Minibinder design against ribosomal RNA large subunit methyltransferase H

The site on this Bacillota methyltransferase posed a problem of mixed chemistry: aliphatic and aromatic side chains lay among acidic and basic ones. Covering such a surface displaces water, which generally rewards nonpolar contact but penalizes charges left without partners. All structures and outcomes here were computed, and none was measured.

Target sequence: MMKVIAVGKIKENSLQKLIVEYVKRIKGYHKIEIIEVEDQRISKNSNDSLDQKIKEEEALRLTGKIKDNDYVILFDLHGQSYDSFTFSQLLEKAMVHTQGSIVFVIGGSLGLGNSILQRANARVKLSAFTFTHQHVRLLVLEQIYRAFKIMHNETYHK

Starting binder, 63 residues: SRAEELIERLREEGAQADDDEDLIDLFLEVLRELIAAAESEEEGERANQELFRAFDSIEDARQ

The starting binder had no reliable modelled pose. Each mutant was built from and compared with the parent sequence, meaning the best design up to that point. All changes were made in the binder.

Mutant 1. D25→S, L28→Q and A38→I left predicted affinity essentially unchanged. The first two lay in helix 2 and the third in a loop. Neither sequence docked convincingly, so there were no contacts to interpret, and the changes were not kept.

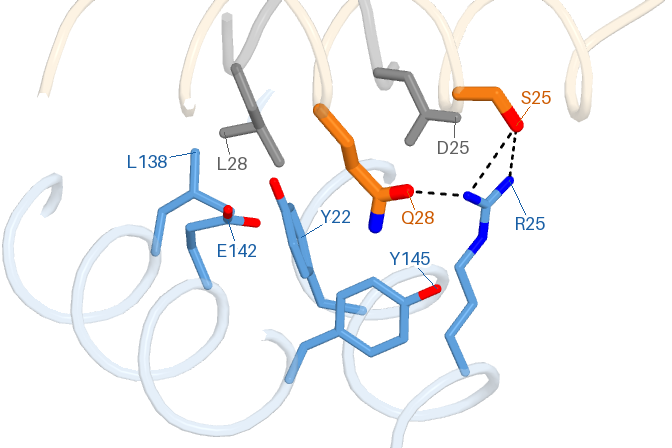
L28→Q and D25→S with target Y22, R25 and Y145, showing old side chains in gray, new ones in orange and target residues in blue. Each close-up shows one of several predicted models, with close polar atoms joined by dashes; the text goes by what most predictions agree on, which may be fewer bonds.

Mutant 2. With D18→E, R32→P and E59→D, computed binding went up. A defined pose emerged, in which D59 in helix 3 lay against target S14 and formed a salt bridge with target K17. P32 in helix 2 grazed target E142 and R146, while loop residue E18 made no consistent contact. Removing an arginine near target R146 may have relieved repulsion, but no change was tested alone. This became the parent sequence.

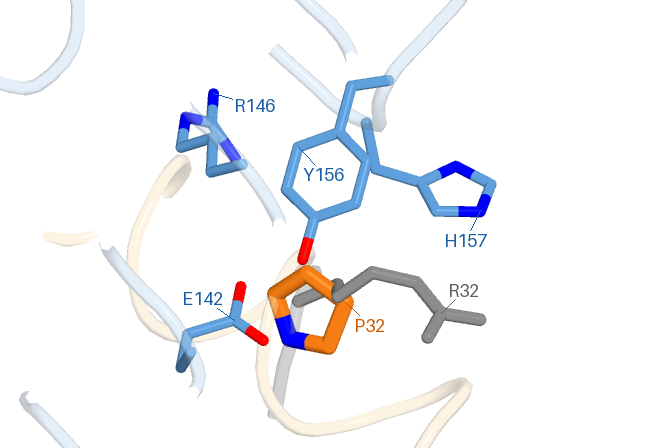
R32→P with target E142 and R146, the old binder overlaid on the new pose.

Mutant 3. F55→N decreased predicted affinity sharply. The helix 3 phenylalanine had rested on target S14 and L18, and with asparagine the pose became uncertain. A small polar amide was probably a poor cover for the leucine.

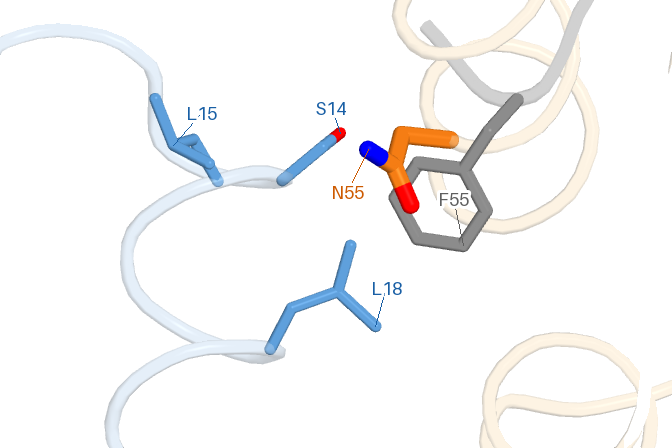
F55→N with target S14, L15 and L18.

Mutant 4. F55→V lowered computed binding, and again no dependable pose remained. The penalty was smaller than for asparagine, suggesting that nonpolar character helped but that reaching target S14 and L18 also took the bulk of the ring.

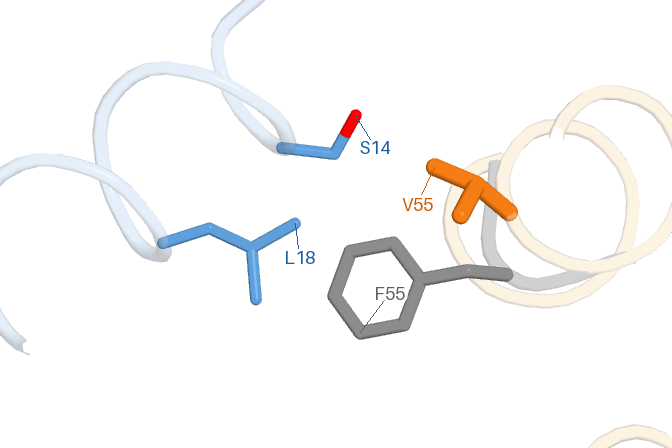
F55→V with target S14 and L18, the mutant overlaid on the parent's pose.

Mutant 5. After E33→Y, predicted affinity decreased greatly. The helix 2 glutamate had leaned on target H157, near the target's C terminus, and the tyrosine mutant could not be placed reliably. That lone contact did little to explain so large an effect.

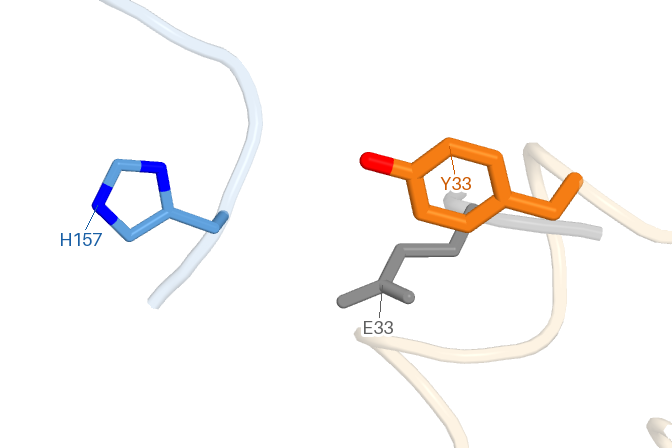
E33→Y with target H157.

Mutant 6. I24→Q, E45→D and N48→D together sent computed binding far down. The pose dissolved, and with it the contacts of I24 in helix 2 with target K17, L18 and E21, and of E45 and N48 in helix 3 with target T130 and F131, respectively. Polar glutamine beside a leucine and charged aspartate beside a phenylalanine were both plausible causes.

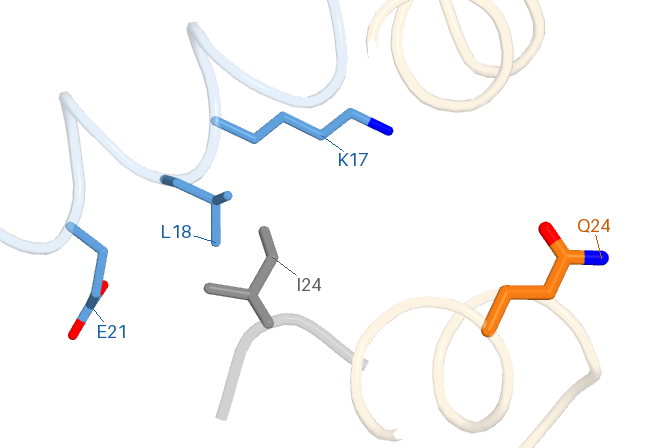
I24→Q with target K17, L18 and E21, the mutant overlaid on the parent's pose.

Mutant 7. L28→M increased predicted affinity. Leucine had touched target E21, Y22 and R25; methionine kept the latter two and traded E21 for Y145. Binder P32 also settled onto target E142. The flexible, nonpolar chain may have fitted the tyrosines more comfortably. M28 entered the parent sequence.

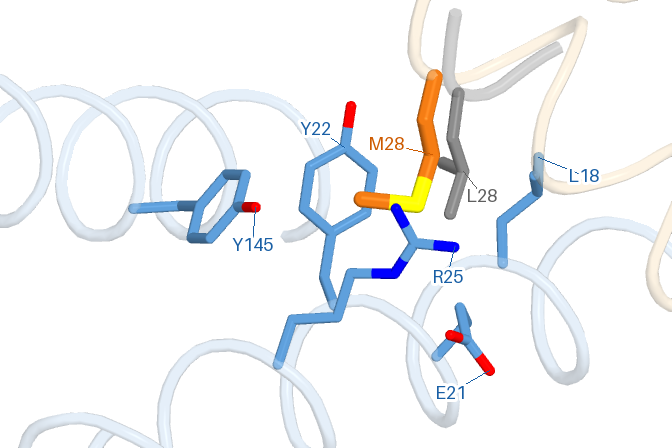
L28→M with target E21, Y22, R25 and Y145.

Mutant 8. For F27→G, computed binding went down steeply and the pose was no longer trustworthy. The helix 2 ring had spanned target L18 and L138. Glycine presumably left both leucines uncovered and may also have loosened the helix.

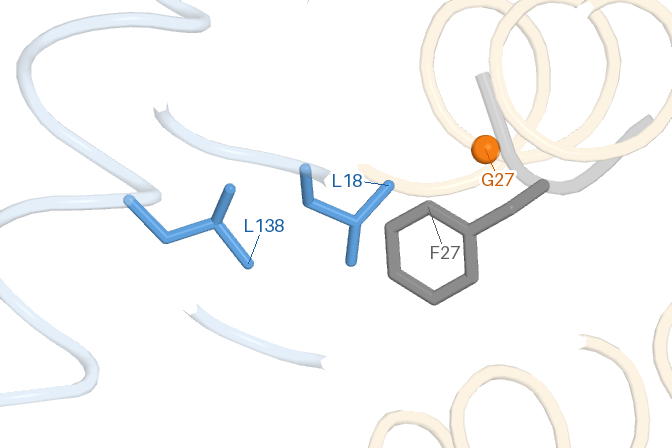
F27→G with target L18 and L138.

Mutant 9. I24→N with M28→E produced a large decrease in predicted affinity. I24 had covered target L18 and E21, and M28 target Y22, R25 and Y145, but the mutant had no clear pose. Losing two nonpolar side chains apparently outweighed any attraction between the new glutamate and target R25, though their separate costs were unknown.

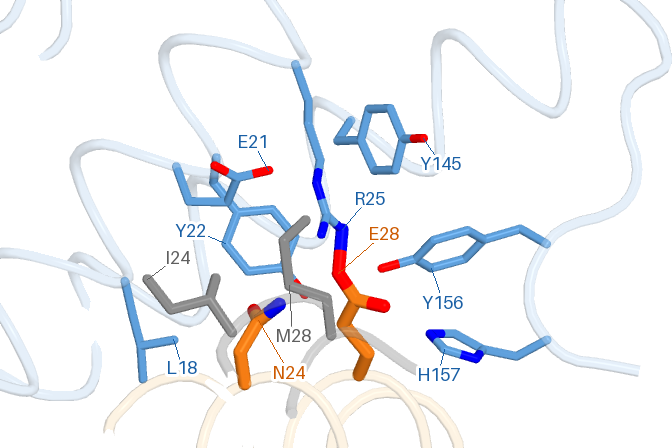
M28→E and I24→N with target L18, E21, Y22, R25 and Y145.

Mutant 10. M28→V raised computed binding greatly. Valine stayed against target Y22 and R25 but no longer reached Y145, so added contact did not explain the gain. A compact side chain may have fitted with less crowding than leucine and less loss of motion than methionine. V28 was carried forward.

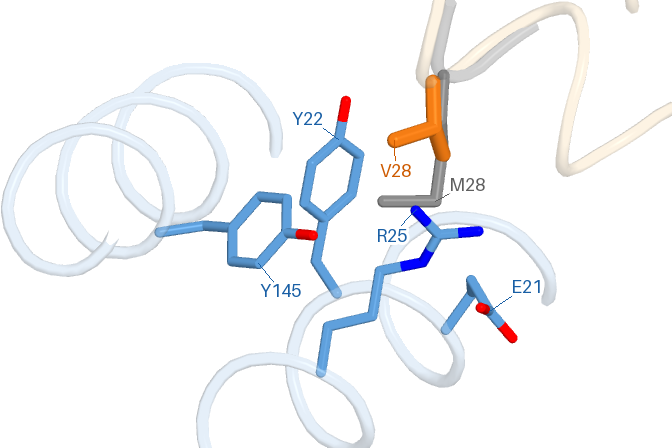
M28→V with target Y22, R25 and Y145.

Mutant 11. On changing I24→P, predicted affinity decreased strongly. Proline still met target E21 but not L18, and it may have distorted helix 2. Binder E33 picked up target K158, but the salt bridges from binder D20 and E41 to target K17 and K125, respectively, were lost, as was binder D59's contact with target S14.

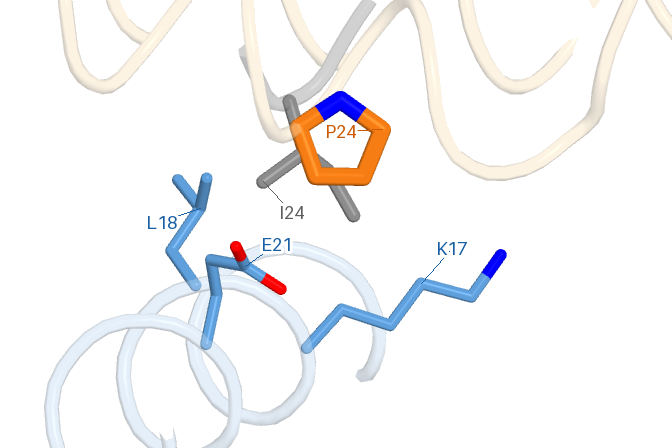
I24→P with target K17, L18 and E21.

Mutant 12. L31→R and E45→S brought computed binding down. Arginine in helix 2 kept leucine's contact with target E142 and added a salt bridge to it. Serine gave up glutamate's contact with target T130 and only brushed target F129 and F131. Binder I24 gained target K17, but binder F27 left target L138 and binder E41 lost its bridge to target K125. The new ion pair may not have repaid the cost of shedding water, although either change could have been responsible.

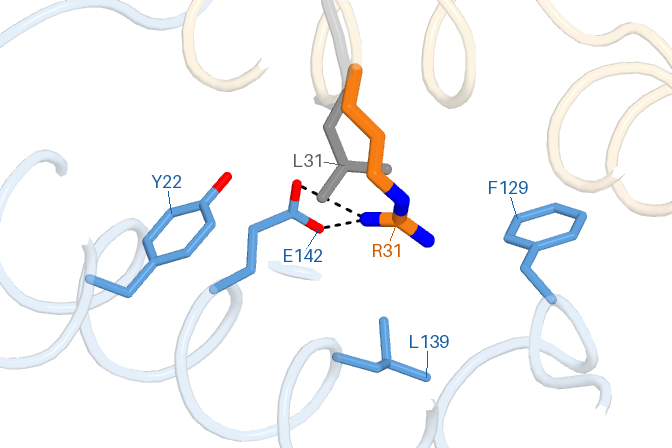
L31→R with target Y22, F129, L139 and E142.

Mutant 13. P32→E decreased predicted affinity substantially. Where proline had rested on target E142, glutamate put a like charge beside it while forming a salt bridge to target R146. Binder F27 came off target L138, and binder V28 off target R25. Repulsion probably disturbed the seating of helix 2, which also brought binder E21 near both target E21 and target K24.

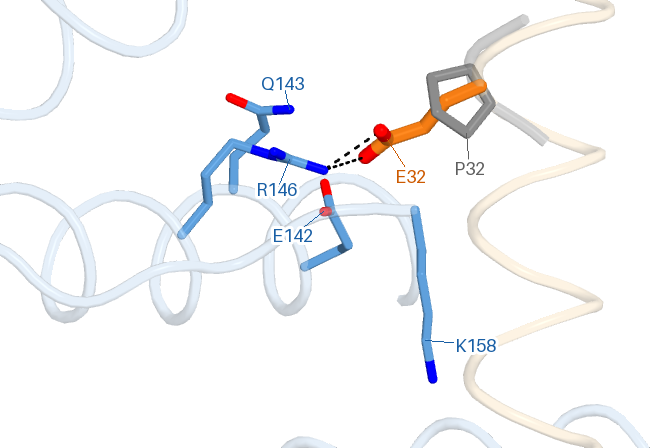
P32→E with target E142 and R146, the old binder overlaid on the new pose.

Mutant 14. Computed binding went up with D25→S and N48→L. D25 had paired with target R25 but also sat near acidic target E21; serine hydrogen-bonded to the arginine without that repulsion. N48 had only skimmed target A128 and T130, whereas leucine lay against target F131, a natural nonpolar partner. Either change could have offset the loss of binder E41's bridge to target K125. D25→S had also appeared in mutant 1, but without a pose to judge it by. Both changes joined the parent sequence.

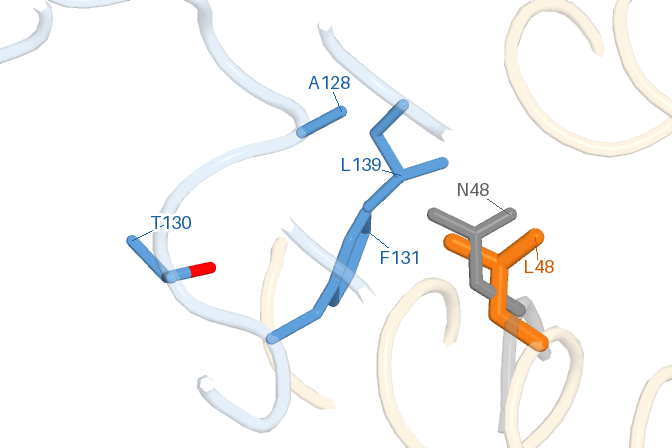
N48→L with target A128, T130 and F131.

Mutant 15. D20→E and P32→D led to a steep decrease in predicted affinity. E20 in helix 2 preserved the salt bridge to target K17. D32 gained a hydrogen bond to target Y22, a backbone hydrogen bond with target R146 and contact with target Y156, but pressed its charge against target E142. Binder F27 lost target L138, and binder D56 and D59 lost their packing on target S14. The resemblance to mutant 13 pointed toward the acid at position 32, without isolating it.

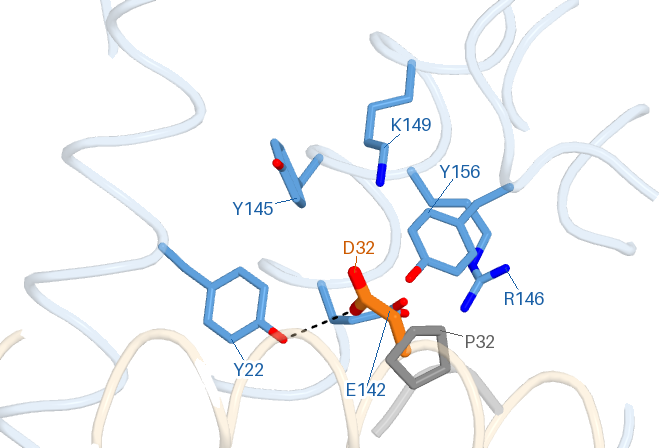
P32→D with target Y22, E142, R146 and Y156.

Mutant 16. With D20→P, L48→F and D56→E, computed binding went down sharply. Proline gave up the bridge to target K17, and E56 in helix 3 lost aspartate's hydrogen bond to target S14. F48 reached beyond target F131 to L15, T132, H135 and L138, but the pose shifted. Binder L34 found target F131 and binder F55 moved from target L18 to K17, while binder L31 and D59 left target L139 and S14, respectively. The larger ring may have displaced the binder, but the lost polar contacts could equally have mattered.

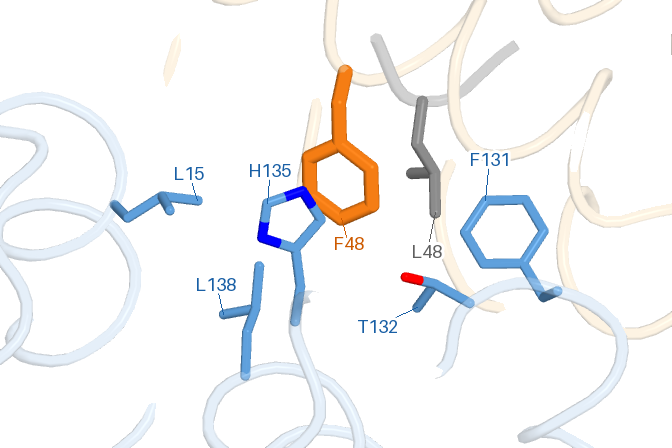
L48→F with target L15, F131, T132, H135 and L138, the old binder overlaid on the new pose.

Mutant 17. D20→H, E41→K and F52→W greatly decreased predicted affinity. Histidine lost the bridge to target K17, and K41 in helix 3 lay on target F129, replacing faint contacts with target K125, T130 and F131. F52, also in helix 3, had covered target H135 and L138; tryptophan instead faced target E12, S14, L15 and L18. Binder L31 and L48 took up those vacated contacts, while binder D56 and D59 lost their packing on target S14. The indole may have been too large for the original position, though blame could not be divided among the changes.

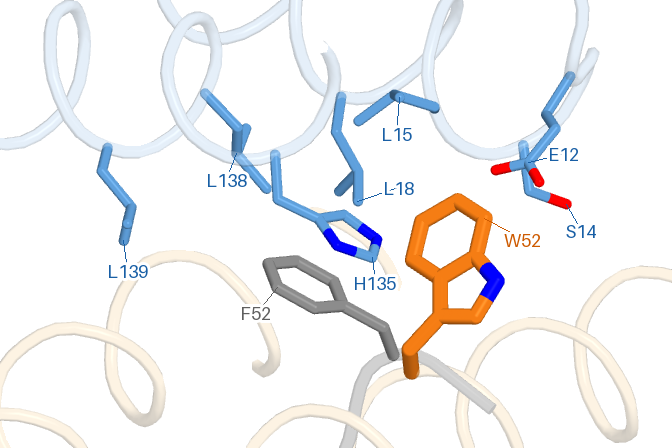
F52→W with target E12, S14, L15, L18, H135 and L138.

The best design was mutant 14, which differed from the start by D18→E, D25→S, L28→V, R32→P, N48→L and E59→D. It had a confidently modelled interface and far higher predicted affinity than the starting binder.

Final sequence: SRAEELIERLREEGAQAEDDEDLISLFVEVLPELIAAAESEEEGERALQELFRAFDSIDDARQ

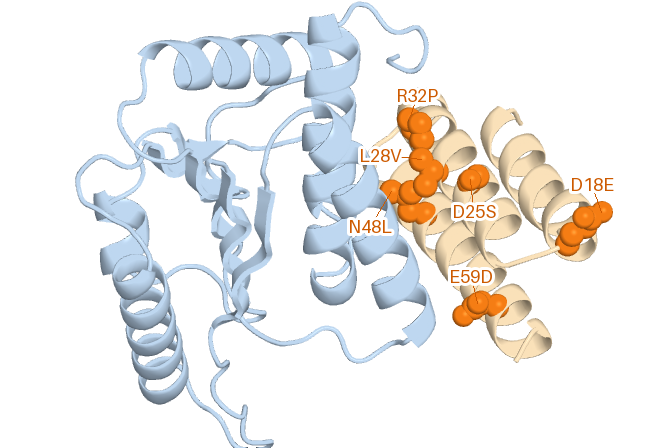
The final complex, with the target in pale blue, the binder in pale orange and side chains that differ from the start as orange spheres.

The predictions favored a nonpolar center built from binder helices 2 and 3. Binder I24, F27 and F55 converged on target L18, and single changes at each supported keeping a sizable hydrophobic side chain there. Binder position 28 did best with compact valine against target Y22 and R25. With evidence only from combined changes, the models also favored binder L31 on target L139 and E142, L48 on target F131, and F52 on target H135 and L138.

Around that center, the favored design had uncharged binder P32 beside target E142 and R146, and neutral S25 hydrogen-bonded to target R25. Binder D20 and D59 paired with target K17, D56 hydrogen-bonded to target S14, and E45 and Q49 lay along the target loop from T130 to T132.

The predictions disfavored shrinking binder F27 or F55, proline at 24, tyrosine at 33 and an acid at 32. More tentatively, they argued against polar residues at 24, larger rings at 48 or 52, and removing the acid at 20. A new salt bridge or a broader contact did not raise computed binding when existing packing was lost along with it.